Client: The site's only tyrosine sits in a helix, among methionine, leucine and isoleucine side chains. It belongs to V-type ATP synthase subunit F from Clostridium thermarum, and the design facing it is a 93-residue minibinder.

Target: MKTFLISDNVDTYVGLRIAGINGIVLHNKDEIEFIMDKLIQDKELGIIILTEKAAAVVQDKLREIKLRSTLPLIVEIPDRHGSYKGKDAMLNYIKDSIGLKI

Starting binder: DDSFSAEERYGVLVKAILSADSPRAAKALLEAAVEQIKKNGKVKELKELLEYMIEQVKEALEEDPDNPDIAPKARKLLKILEEVLEEVEEEES

In silico complex, binder last:
């Protein structure tokens, strides 16, 4: 099952590329929608990942895709600045995931 | 390539996994990354990171197991993490 990232920023793109996930950095609504249209035609694609900012630009298109009730699944990830180094970095991921703010 | 910590290497992937709405989406994200992680020889490092996260969630539950704002979400998160760890262990061979 293939996965593809649409990111508003290079740091998120690099972070997922290091983990082996392909993607593209785009900012423009028309370009993001064009890529999404190509991705939804790919029958091998299971997941589209978007950064929160990229998703915000194309909310109507995302709603459309979610209504299909088929692949691909949509995952929106928070801003890259929510991650932090140190012994407490993993606790911060956990707190953010369950809705606790520091 | 060993200059990255585990958090730097997998932090965005783990954040995406934890942001997924379901264990199915979380496992699919991991499966998409597995070939690259195996190629880099870092599956053990990812497993240790997931085990650490599971321990932290369990500790949070033990400290306040009846907290209505935390405990339901922590149990859901724990289920996702345990299923993801099972996939990593399956791929570790």
């Amino acid at each position: 099952m293939k996965t593809f990232l649409i990111s508003d920023n290079v740091d998120t793109y690099v972070g997922l590329r290091i983990a082996g996930i392909n993607g593209i950095v785009l900012h423009n609504k028309d370009e993001i929608e064009f890529i999404m249209d190509k991705l939804i035609q790919d029958k091998e694609l299971g997941i589209i990942i978007l950064t929160e900012k990229a998703a915000a630009v194309v909310q109507d298109k995302l709603r459309e895709i979610k209504l299909r009730s088929t692949l691909p699944l949509i995952v929106e990830i928070p801003d890259r600045h929510g991650s932090y180094k140190g012994k407490d970095a993993m606790l911060n991921y956990i707190k953010d995931s369950i809705g606790l703010k520091i | 390539d060993d200059s990255f910590s585990a958090e730097e290497r997998y932090g965005v992937l783990v954040k995406a996994i934890l942001s997924a709405d379901s264990p199915r989406a979380a496992k699919a994200l991991l499966e998409a990354a597995v070939e690259q992680i195996k190629k880099n020889g870092k599956v053990k490092e990812l497993k240790e990171l997931l085990e650490y996260m599971i321990e932290q969630v369990k500790e949070a539950l033990e400290e306040d197991p009846d907290n209505p704002d935390i405990a339901p979400k922590a149990r859901k998160l724990l289920k996702i993490l345990e299923e993801v760890l099972e996939e990593v262990e399956e791929e570790e061979s």

Consultant: All structures here are computed, and each verdict rests on a predicted interface, not a measured affinity. Every round is compared with the running best, initially this starting binder.

Client: Round 1 makes S19I in helix 1 and V57M in helix 3. The serine grazes target V75 through P78, and the valine grazes target I94.

Consultant: The pair is predicted to be very harmful, leaving no reliable pose. Either larger side chain may crowd the fit.

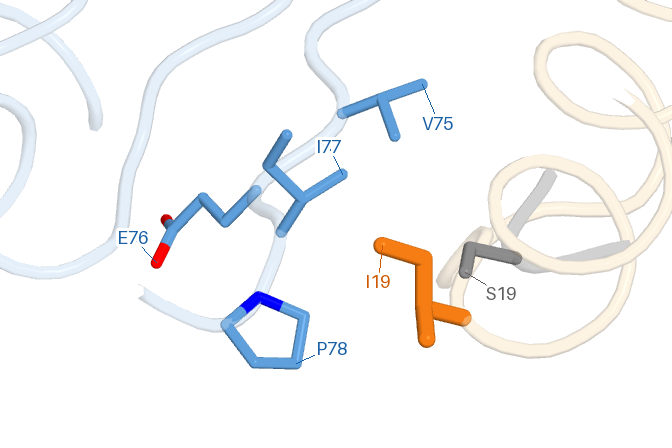
S19I beside target V75 to P78, with the old side chain gray, the new one orange and target residues blue. Here and below, any dashes link polar atoms that lie close in one sampled model; the text counts only contacts that most of the models share.

Client: Round 2 tries L18F and A60V. The leucine rests on target S97, while the alanine has no lasting contact.

Consultant: The calculation favors this, and it becomes the running best. Binder F18 meets target I94 and I98, and V60 reaches target K95. Both plausibly bury more nonpolar surface along that helix, though the credit cannot be divided.

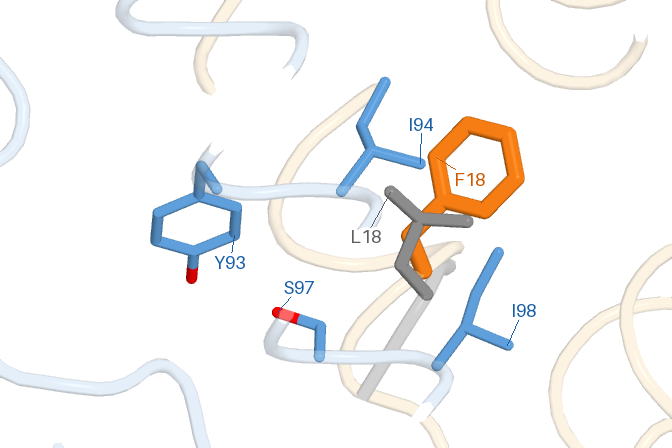
L18F with target Y93, I94, S97 and I98.

Client: Round 3 brings A32D, where the helix 2 alanine brushes target M1 and T3, and Q56K, where the glutamine lies against target I94.

Consultant: These are predicted to be beneficial and are carried forward. Binder D32 touches target K2 and hydrogen-bonds to T3, including its backbone, while K56 stays on target I94. A carboxylate may suit the polar groups of this strand.

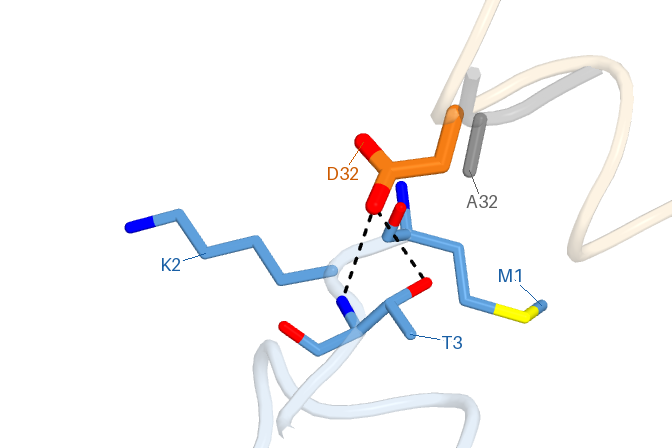
A32D with target M1, K2 and T3.

Client: Round 4 combines L13N and K73Q. The leucine contacts target L16, and the helix 4 lysine contacts target I98 and I102.

Consultant: They are strongly disfavored, and no convincing complex emerges. Asparagine probably matches the nonpolar patch poorly, and glutamine has less hydrocarbon than lysine to offer the isoleucines.

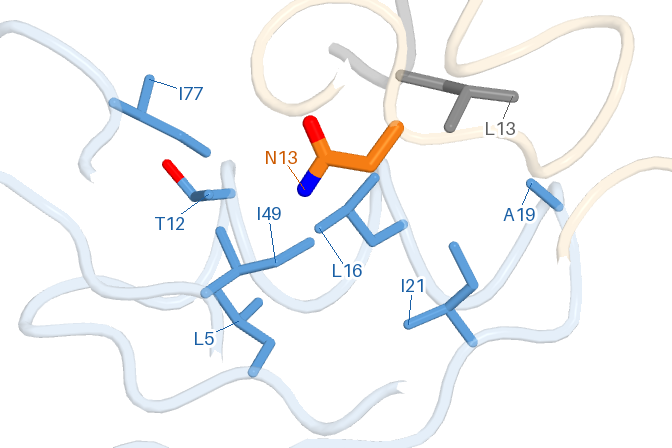
L13N overlaid on the earlier pose, near target L16, A19 and I21.

Client: Round 5 changes that same leucine with L13M, adding D69V in a loop without steady target contact.

Consultant: The predicted effect is highly deleterious. Binder M13 reaches target L16, A19 and I21, and V69 skims G99, but binder Y10 loses target I18 and binder I37 loses A19. Methionine's wider reach may unsettle its neighbours, or the loop may need its aspartate.

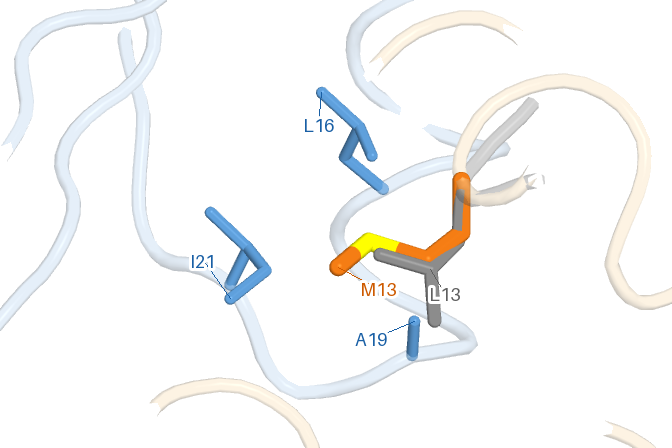
L13M with target L16, A19 and I21.

Client: Round 6 has V14S, S19R, Y52M and V60I. Binder V14 and Y52 sit on target M90, S19 hydrogen-bonds to target Y93, and V60 touches target K95.

Consultant: The calculation strongly disfavors the set and finds no dependable pose. Serine offers the methionine little to rest on, and position 19 may again lack room, but neither cause is isolated.

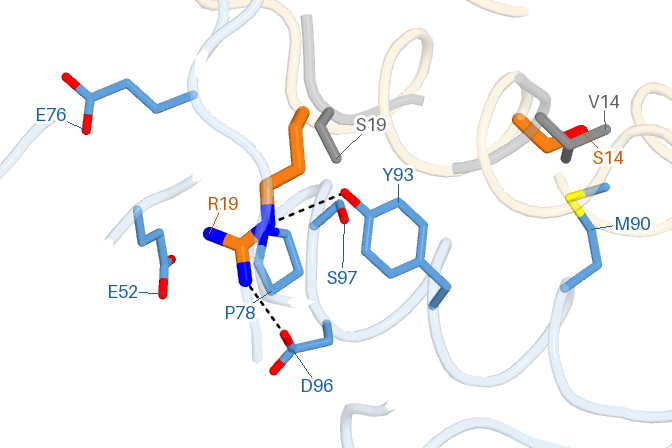
S19R and V14S near target E76, P78, M90 and Y93.

Client: Round 7 pairs Q36M with K73F. The glutamine lies on target G20, the lysine on target I98 and I102.

Consultant: This is predicted to be severely harmful. Binder M36 keeps G20, F73 contacts target I98 and K101, and the binder gains backbone hydrogen bonds to K101. Those contacts do not explain the decline.

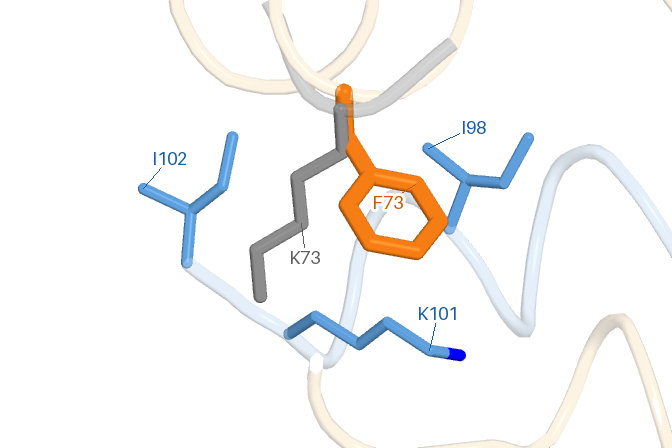
K73F with target I98, K101 and I102.

Client: What about round 8, Y10W and E59R? The tyrosine covers target I18 and A19, and the glutamate just reaches target L91.

Consultant: They are disfavored by the calculation. Binder W10 keeps the same partners, while R59 leans on target L91 and forms a salt bridge with D88. The cost has no obvious source in these contacts.

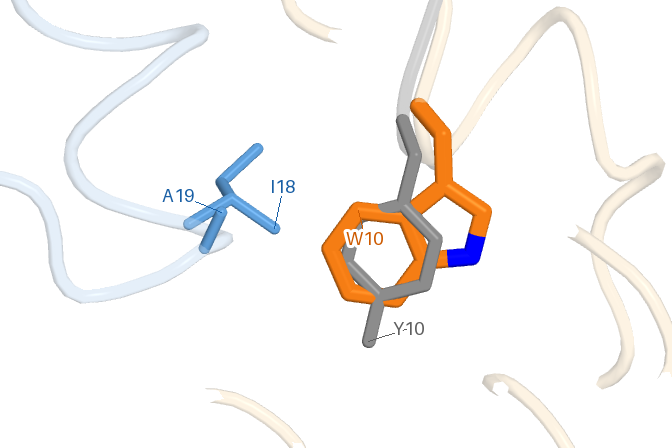
Y10W with target I18 and A19.

Client: Round 9 makes A28D and A33G in helix 2. The first alanine sits against target I47, and the second grazes target A19.

Consultant: The pair is predicted to be very deleterious, with no trustworthy placement. Burying a charge against isoleucine is likely costly, and glycine may loosen the helix.

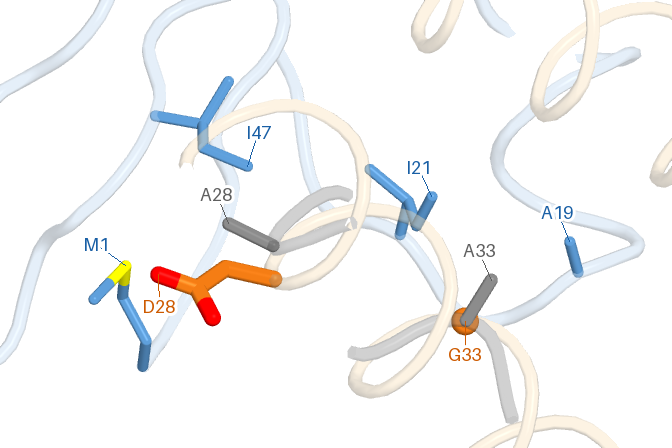
A28D and A33G overlaid on the earlier pose, with target M1, A19, I21 and I47.

Client: Round 10 tries L29N, Q36V, Y52M and E59F. The old residues touch target T3 and I49, G20, M90 and, lightly, L91, respectively.

Consultant: These are heavily disfavored, and the pose becomes uncertain. A polar amide facing the target's nonpolar strand surface is one suspect among the four.

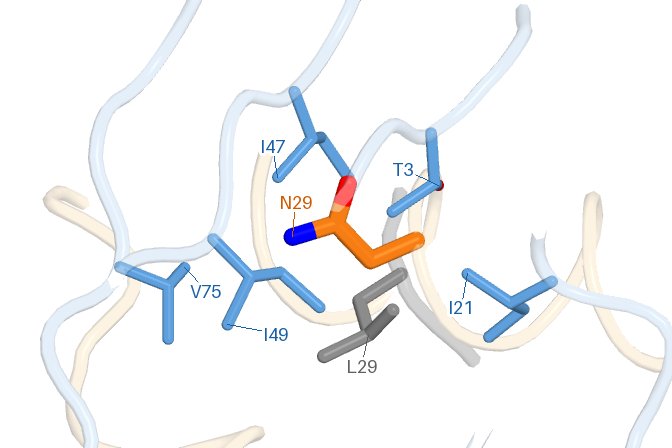
L29N overlaid on the earlier pose, with target T3, I47, I49 and V75.

Client: Round 11 is K15R, L29H, V60Y and I70V. Binder K15 contacts target M90 and Y93, L29 target T3 and I49, V60 target K95, and I70 target I98.

Consultant: Large harm is predicted, and the binder docks differently. Its R15 hydrogen-bonds to target T12 and the P78 backbone, H29 moves to target K87 and M90, and Y60 and V70 land by target R17 and I18. Together, the substitutions seem incompatible with the previous fit.

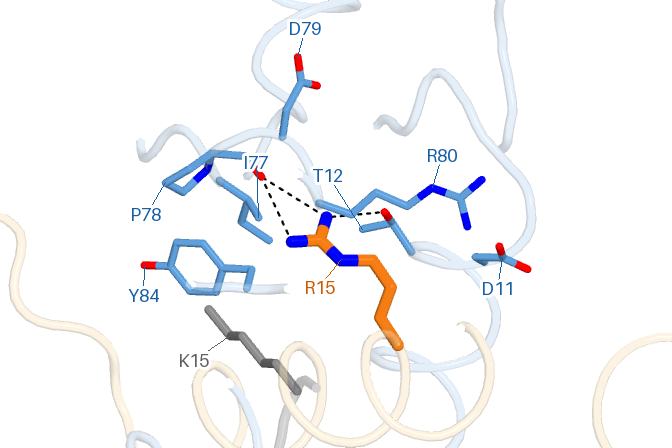
K15R near target D11, T12 and P78, with the old binder overlaid on the new pose.

Client: Round 12 makes A33S, beside target A19, and K56Q, restoring glutamine where lysine meets target I94.

Consultant: This is predicted to be neutral, so the running best stands. Binder S33 skims target A19 and I21, and Q56 holds I94. Since lysine appears dispensable here, D32 is the likelier source of round 3's gain.

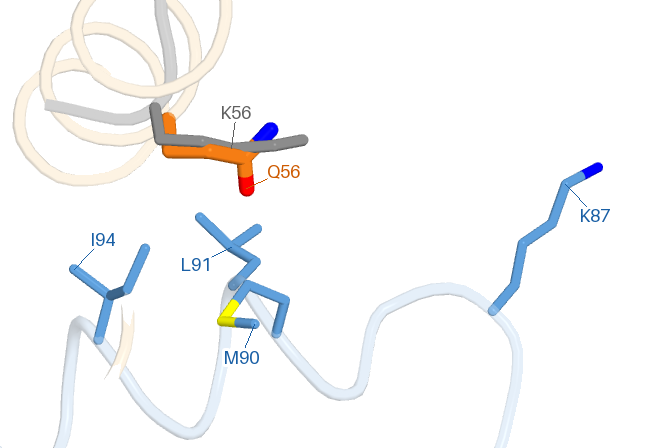
K56Q with target K87, M90, L91 and I94.

Client: Round 13 tests A33V at the same light contact with target A19, plus Y52E at the tyrosine on target M90.

Consultant: The calculation strongly disfavors them. Binder V33 presses on target I21 and E52 stays on M90, but binder K15 leaves M90 and S19 loses its hydrogen bond to target Y93. Valine may be too bulky, or a charge may cover methionine less well than a ring.

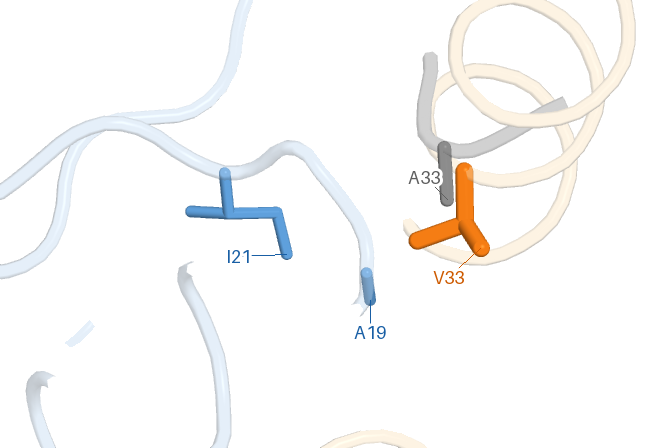
A33V with target A19 and I21.

Client: Round 14 makes V14I, S22T, L29I and D64E. The valine touches target M90 and the leucine target T3 and I49. The other two, both in loops, have no steady partners.

Consultant: The set is predicted to be helpful and becomes the running best. Binder I14 keeps M90, T22 remains free, I29 contacts target I47, I49 and V75, and E64 forms a salt bridge with target K95. A closer nonpolar fit and a longer acidic side chain could both contribute.

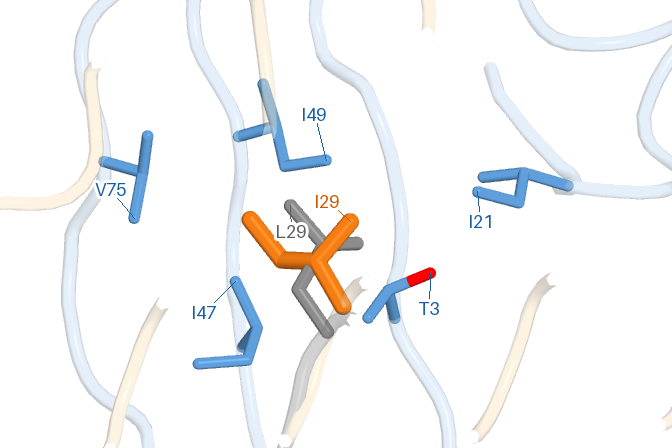
L29I with target T3, I21, I47, I49 and V75.

Client: Round 15 tries E59I and A74F. The glutamate now rests on target L91, and the helix 4 alanine brushes target I98.

Consultant: They are predicted to be harmful. Binder I59 keeps L91 and F74 covers target I94 and I98, but binder F18 and K73 both lose I98. The added ring may compete for an occupied surface.

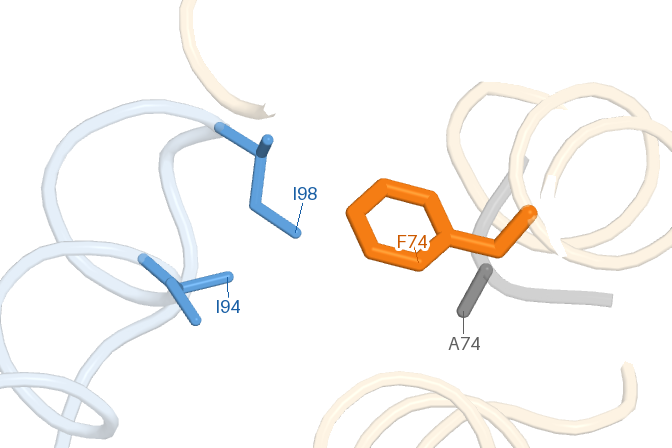
A74F with target I94 and I98.

Client: Round 16 combines F18Y, A20G, K73A and A74N. Binder F18 contacts target I94 and I98, A20 target V75, and K73 target I98, which A74 only grazes.

Consultant: This is strongly disfavored, without a credible pose. Trimming side chains and adding polar groups probably erodes the nonpolar fit.

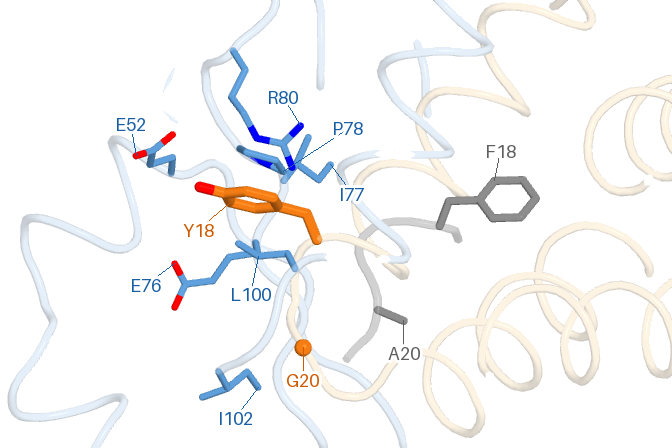
F18Y and A20G overlaid on the earlier pose, near target E76, I77, P78 and L100.

Client: Which design comes out best overall?

Consultant: The one from round 14, carrying V14I, L18F, S22T, L29I, A32D, Q56K, A60V and D64E. The calculation favors it greatly over the start and models its interface confidently.

Final binder: DDSFSAEERYGVLIKAIFSADTPRAAKAILEDAVEQIKKNGKVKELKELLEYMIEKVKEVLEEEPDNPDIAPKARKLLKILEEVLEEVEEEES

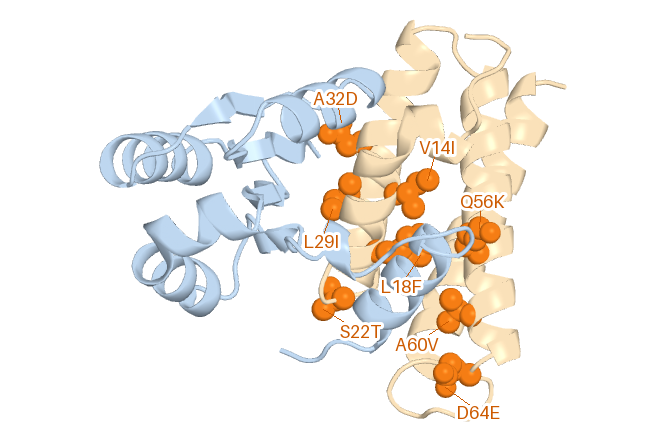
The final complex, with the target pale blue, the binder pale orange and side chains that differ from the start as orange spheres.

Client: So what does this target want from a binder?

Consultant: The predictions favor well-fitted nonpolar side chains: binder L13 on target L16 and A19, A28 and I29 on the strands around target I47, I14 and Y52 on target M90, and F18 on target I94 and I98. Around these, they favor binder S19 hydrogen-bonding to target Y93, D32 at target T3, E64 at target K95, and K73 along target I98.

They argue against polar or charged groups at binder positions 13, 28 and 29, extra bulk at 19, 33 and 74, and replacing Y52 or K73. Because substitutions always come in groups, each preference is an inference, and added contacts alone do not ensure better predicted binding.